Client: The target is a DUF4878 domain-containing protein from Parasphingopyxis: MKSLFKFFAPVLFAVAAACSGGGGGGPGDVVEDFNMALAEGDVDAAIEHIQPSQRDAVRPKLEMVAPMAASQLEAQGGIDSIEVTNEEISEDGNTATVSYTVTFGNGETSEDQDTLTMVDGTWYVGMEG

The starting nanobody is: QVQLVESGGGLVQAGGSLRLSCAASGFTFYLITTHWYRQAPGKEREWVAAISDDGGITHYADSVKGRFTISRDNAKNTVYLQMNSLKPEDTAVYYCNVFAYRLPGSAADYWGQGTQVTVSS

Predicted complex (target, then binder):
Amino acid sequence: MKSLFKFFAPVLFAVAAACSGGGGGGPGDVVEDFNMALAEGDVDAAIEHIQPSQRDAVRPKLEMVAPMAASQLEAQGGIDSIEVTNEEISEDGNTATVSYTVTFGNGETSEDQDTLTMVDGTWYVGMEG
Amino acid sequence: QVQLVESGGGLVQAGGSLRLSCAASGFTFYLITTHWYRQAPGKEREWVAAISDDGGITHYADSVKGRFTISRDNAKNTVYLQMNSLKPEDTAVYYCNVFAYRLPGSAADYWGQGTQVTVSS
Repeated sequence: MKSLFKFFAPVLFAVAAACSGGGGGGPGDVVEDFNMALAEGDVDAAIEHIQPSQRDAVRPKLEMVAPMAASQLEAQGGIDSIEVTNEEISEDGNTATVSYTVTFGNGETSEDQDTLTMVDGTWYVGMEG
Repeated sequence: QVQLVESGGGLVQAGGSLRLSCAASGFTFYLITTHWYRQAPGKEREWVAAISDDGGITHYADSVKGRFTISRDNAKNTVYLQMNSLKPEDTAVYYCNVFAYRLPGSAADYWGQGTQVTVSS
């Protein structure tokens, strides 16, 4: 499962972000924390990574998918690792694109990317209602 | 490519009914939930209703519960919003939203262009 990265963005040699820090970490850290919370079915944790003004609109989306995601993840043996493979921050510093690889407990992998928005010094997953 | 096309909006008298449609195409290998949102002039967009991909789970905002029904026809890849007992307060642009999730780490959020619903008193 590979994205056609070459057609949508120039490859920027972003440092593989250290997966450190909590809630106020870099965009890669936020992506990892958000996806781990959803994988555990923890909507209360996941919603903290959505910008405050959008939480009421987005919560119904997370409530719908979290139990489905947790159940499907259990069938794949859980998450073994999430590895950030690219982190690209816009020139104005207000958006980021994070590319990553998920390895499941059953050995399967998935590659994907998320877009984030900076709000008041904090990175949030770019999801709206 | 993913395409969402809303239809069925229009002008209706209070107490009347409309059925909105959201035709979706281009989805594969995703857990899909479909949502209706609406935005009235000068207000923030608000969530209205949701349906799971198999149609087994539905949810409604309190303001529309009992009057609106969300359903789907998977043979046509179409989600419907049946709106009964319409009130002037239901006047808004209605947006179809598809939240496509592949476990875990891949969520995609797709929006239609919206369809105007106007309820006259």

Consultant: Every structure and outcome here is a model's prediction, untested by experiment.

Client: Numbering sequentially along each chain, the first change is G105S in CDR3, where the glycine backbone hydrogen-bonds to target N35. I'm tempted to drop it. Would I miss a better predicted binder?

Consultant: No, it is predicted to bind about the same. Serine keeps that bond and adds others to target Y100 and D114, perhaps only repaying the cost of shedding water. The starting design remains the running best.

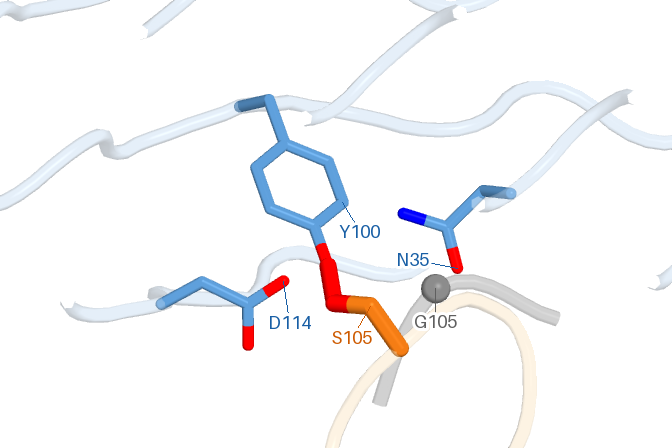
G105S beside target N35, Y100 and D114, with the old side chain gray, the new one orange and target residues blue. These views use one predicted model apiece and draw its polar contacts as dashes; some don't hold up in repeat predictions, and the text doesn't count them.

Client: In CDR2, A50 rests against target M64 and I51 grazes it. With A50L and I51K, does the modelled binder become less sticky?

Consultant: Yes, predicted binding weakens, so neither change stays. L50 still meets M64 and K51 finds no steady partner, while binder Y37, W47 and H59 lose contacts. The larger side chains may disturb how this face sits.

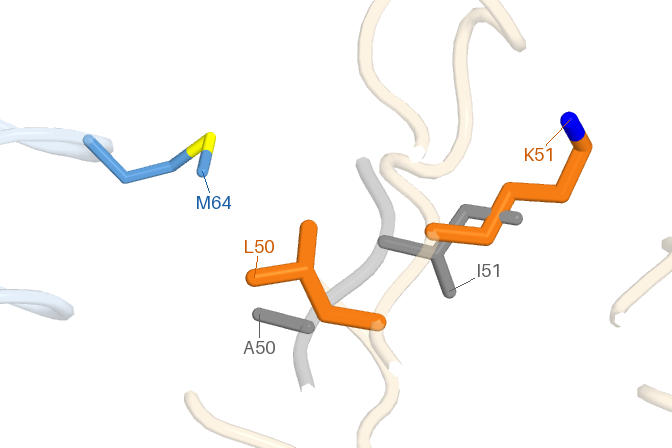
A50L and I51K near target M64.

Client: Binder I57 in CDR2 touches target M64, and A107 in CDR3 just brushes target D114 and M127. Should we expect I57L with A107I to bind worse than the running best?

Consultant: No, it is predicted to bind better, and both changes carry forward. L57 only skims M64, but I107 nestles against target F34, V125 and M127. The backbones of binder I107 and D109 also hydrogen-bond to that of target E128. Filling a hydrophobic patch plausibly helps, though this variant doesn't separate the changes.

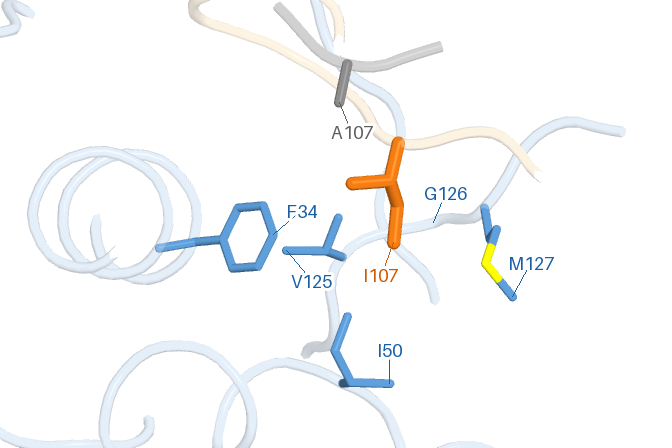
A107I among target F34, I50, V125, G126 and M127.

Client: T33 in CDR1 lies against target M64. Would dropping T33V mean missing a better predicted binder?

Consultant: Yes, keep it; computed binding improves, making this the running best. V33 reaches M64, V65 and M68 on a target helix. Valine has threonine's shape with a methyl replacing the hydroxyl, which probably suits that greasy surface.

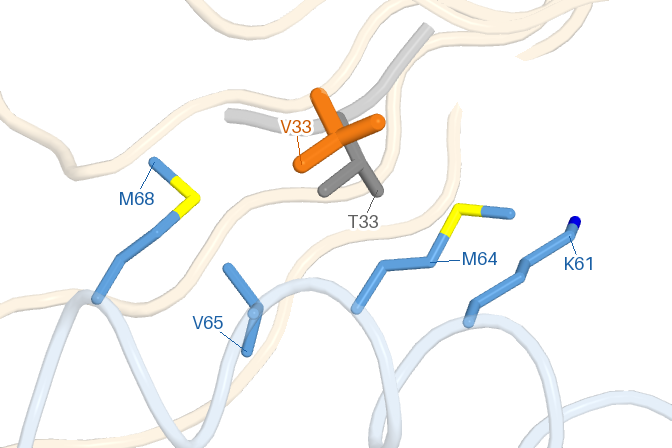
T33V beside target K61, M64, V65 and M68.

Client: S52 in CDR2 now touches target M68, while P104 in CDR3 meets target N35, V102 and F104. Do S52T and P104G make the modelled binder less sticky?

Consultant: No, it is predicted to be about equally sticky, so the running best stands. T52 keeps the M68 contact, G104 makes only glancing ones, and the backbone of binder S106 gains a hydrogen bond to target D112. Gains and losses may cancel.

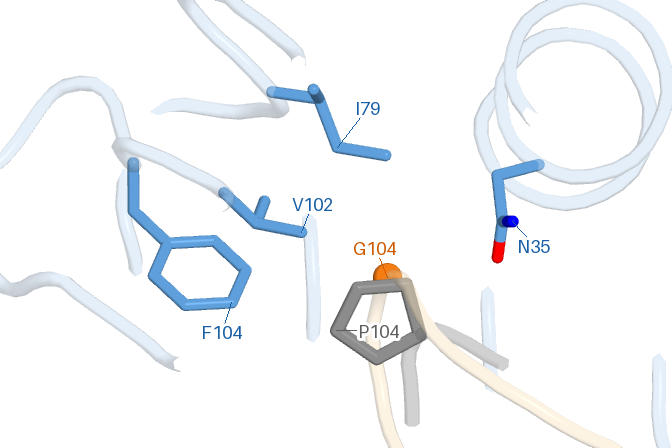
P104G near target N35, I79, V102 and F104.

Client: Y101 in CDR3 hydrogen-bonds to target N35 and lies against L38, V65 and A69. Is Y101F expected to bind worse than the running best?

Consultant: Yes, far worse in the prediction, so tyrosine stays. Phenylalanine keeps the hydrophobic contacts but lacks the hydroxyl that bonds to N35. That suggests this polar link helps anchor the loop.

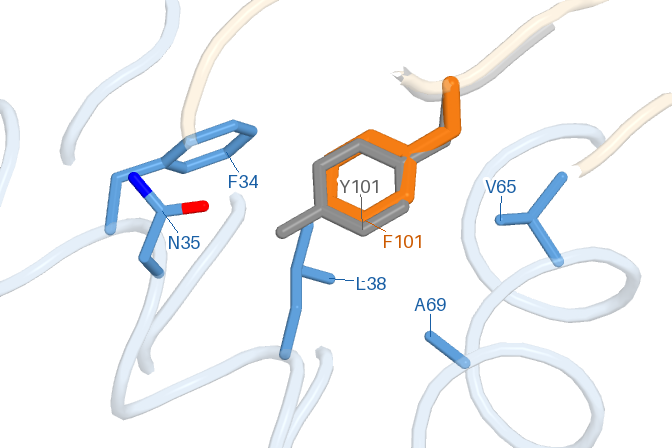
Y101F among target F34, N35, L38, V65 and A69.

Client: In CDR3, L103 contacts target A69, Q72 and L73, while S106 skims target D114, G126 and E128. If I skip L103S with S106Y, do I lose a better predicted binder?

Consultant: No, drop it; predicted binding declines steeply. Y106 leans on E128, but S103 gives up the helix contacts. Losing leucine's hydrophobic bulk could explain it, though the large tyrosine may share the blame.

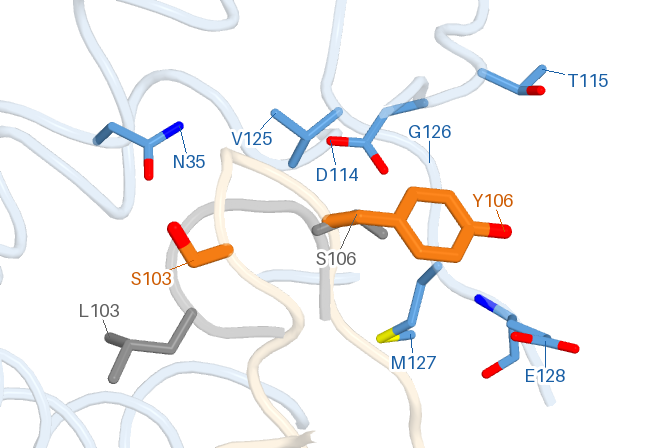
L103S and S106Y with target N35, D114, T115, V125, G126, M127 and E128.

Client: Also in CDR3, the G105 backbone bonds to target N35, and Y110 lies along target E128 and G129, hydrogen-bonding to E128. With G105A and Y110R, does predicted stickiness fall?

Consultant: Yes, the modelled binder is far less sticky, and neither change is kept. No reliable bound arrangement emerges, so contacts can't explain the result. Serine is tolerated at 105, which casts some suspicion on Y110R without isolating it.

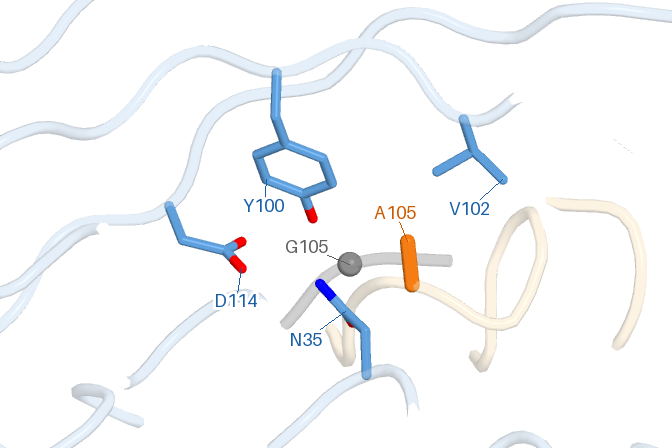
G105A near target N35, Y100, V102 and D114.

Client: T58 in CDR2 has no steady target contact, and binder P104 still meets target N35, V102 and F104. Should we expect T58I with P104G to bind worse than the running best?

Consultant: No, it is predicted to bind better, and becomes the running best. I58 has no steady partner either, and G104 only grazes the target. Elsewhere, binder L57 gains contact with target M64, L103 with target F104, and the S106 backbone bonds to target D112. Glycine may let the loop resettle, but it brings no gain alongside S52T, and the contacts don't clearly explain the difference.

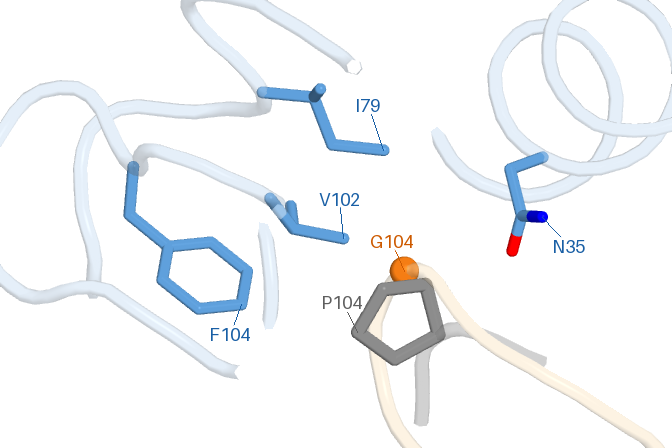
P104G beside target N35, I79, V102 and F104.

Client: Binder Y101 bonds to target N35 and touches L38 and A69, while binder G104 brushes residues including target L73, I79 and V102. I'm tempted to drop Y101T with G104I. Would I miss a predicted gain?

Consultant: No, drop it; computed binding is far worse. I104 makes broad contact, including target L73, I79, V102 and F104, but T101 loses the N35 bond and hardly reaches L38. Binder S106 also loses its bonds to target D112. The added packing apparently can't make up for these losses.

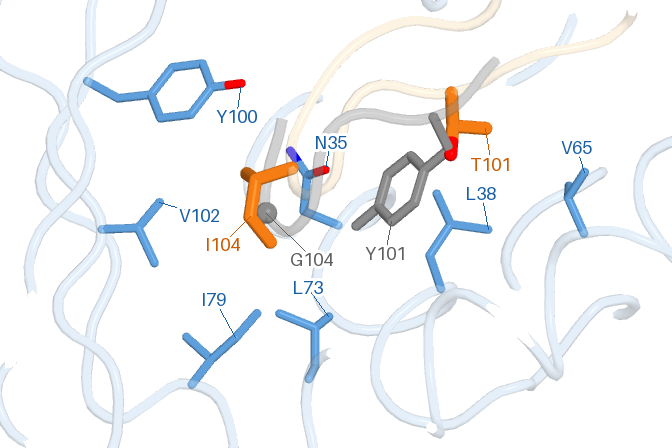
G104I and Y101T with target N35, L38, V65, L73, I79, Y100 and V102.

Client: Binder S106 now hydrogen-bonds to target D112 through both backbone and side chain. Does S106M leave the modelled binder less sticky?

Consultant: Yes, much less sticky by prediction, so serine stays. Methionine rests against target D114 and E128, but the D112 bonds vanish, as does the bond from binder G105 to target N35. A small hydrogen-bond donor seems to suit these acidic surroundings better than a long nonpolar chain.

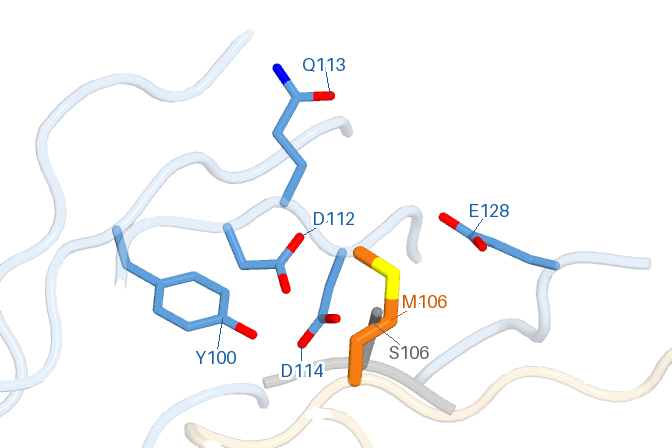
S106M among target Y100, D112, Q113, D114 and E128.

Client: In CDR3, R102 forms a salt bridge with target D112, and L103 sits against target Q72, L73 and F104. Is R102L with L103F expected to bind worse than the running best?

Consultant: Yes, far worse in the model, so both are set aside. L102 has no lasting contact, F103 keeps Q72 and L73 but loses F104, and binder S106 lets go of D112. Leaving that aspartate without its partners is a likely cause, though the phenylalanine may also fit poorly.

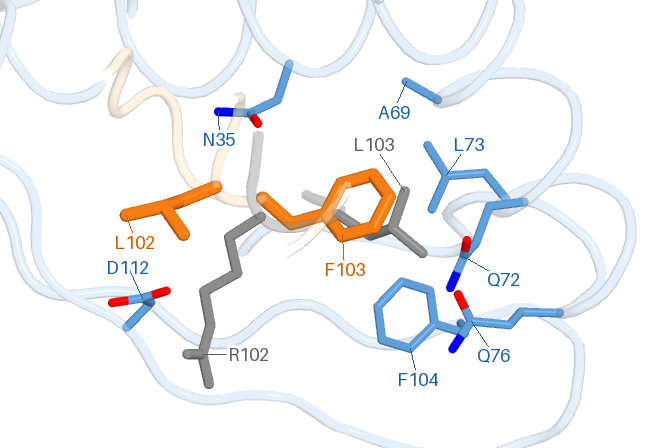
L103F and R102L with target N35, A69, Q72, L73, Q76, F104 and D112.

Client: F99 in CDR3 tucks against target V58, K61, L62 and V65. Would leaving out F99W cost us a better predicted binder?

Consultant: No, leave it out; predicted binding drops sharply. The model can't place this variant with confidence, so there are no new contacts to read. Tryptophan may simply be too large for the space beside the helix.

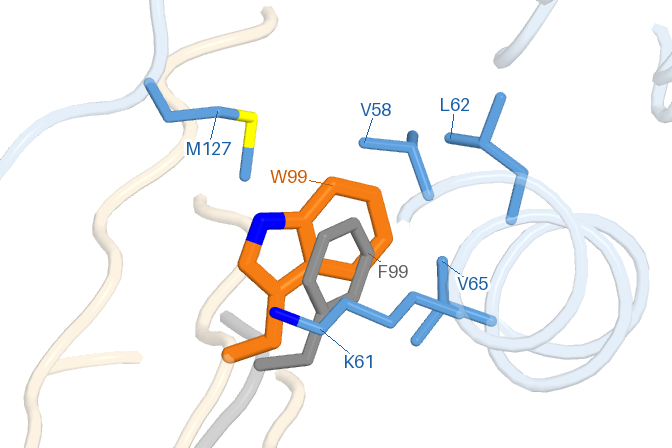
F99W beside target V58, K61, L62, V65 and M127.

Client: Y101N and S106L replace the binder's hydrogen-bond partners for target N35 and D112, respectively. Is that variant predicted to be less sticky?

Consultant: Yes, expected binding is far weaker, and the running best stands. Again there is no trustworthy complex to inspect. Asparagine lacks tyrosine's ring and reach, and leucine lacks serine's hydroxyl, so either could be responsible.

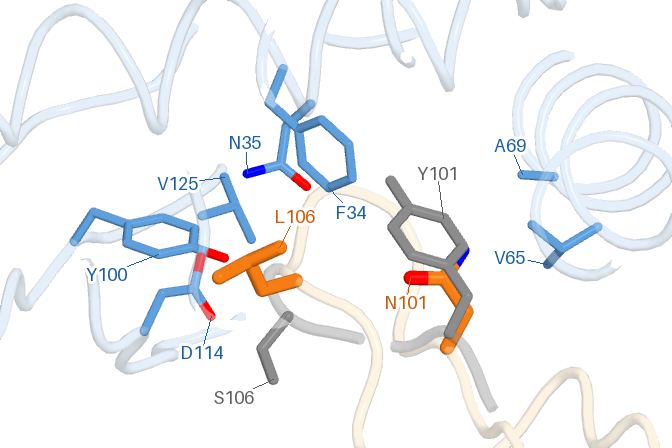
S106L and Y101N with target F34, N35, V65, A69, Y100, D114 and V125.

Client: Binder I107 presses against target F34 and M127 and pairs backbones with target E128. Should we expect I107T to bind worse than the running best?

Consultant: Yes, it is predicted to bind far worse, so isoleucine stays. Threonine only brushes the patch, the backbone bond at 107 disappears, and binder Y101 loses its bond to target N35. A smaller, polar side chain probably fails to seat the loop, which supports a role for A107I in the earlier gain.

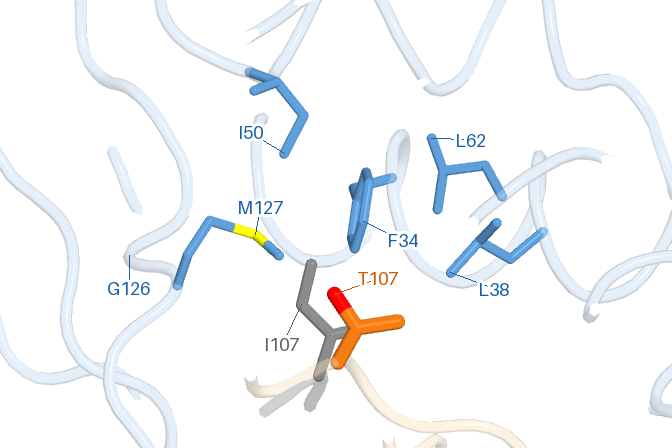
I107T among target F34, L38, I50, L62, G126 and M127.

Client: Which design is best overall?

Consultant: The one carrying T33V, I57L, T58I, P104G and A107I. It is predicted to bind far better than the start, with a confidently modelled interface: QVQLVESGGGLVQAGGSLRLSCAASGFTFYLIVTHWYRQAPGKEREWVAAISDDGGLIHYADSVKGRFTISRDNAKNTVYLQMNSLKPEDTAVYYCNVFAYRLGGSIADYWGQGTQVTVSS

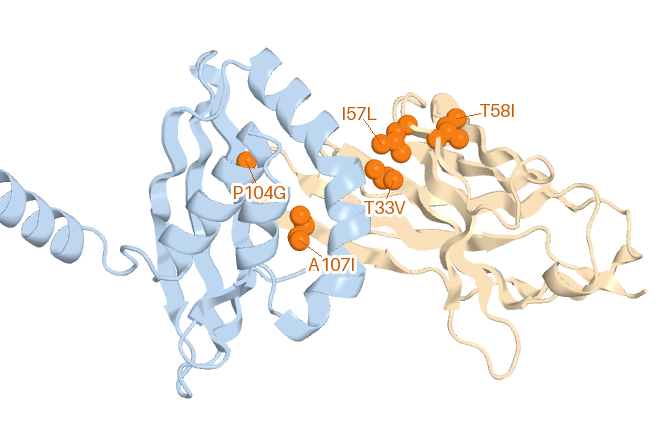
The final complex, with the target pale blue, the binder pale orange and side chains that differ from the start as orange spheres.

Client: What does this target want from a binder?

Consultant: The predictions favor hydrophobic contact held in place by specific polar links, mostly from CDR3. On the binder, that means valine at 33 and phenylalanine at 99 against the target helix around V65, and isoleucine at 107 against target F34 and M127. They favor tyrosine at 101, with its hydroxyl reaching target N35, and serine at 106 for target D112. Binder R102, L103 and Y110 also look worth keeping, though each is changed only in a pair.

Binder position 104 accepts glycine and 105 accepts serine. The predictions argue against tryptophan at 99, losing the tyrosine at 101, bulk at 106, a small polar residue at 107, and A50L together with I51K.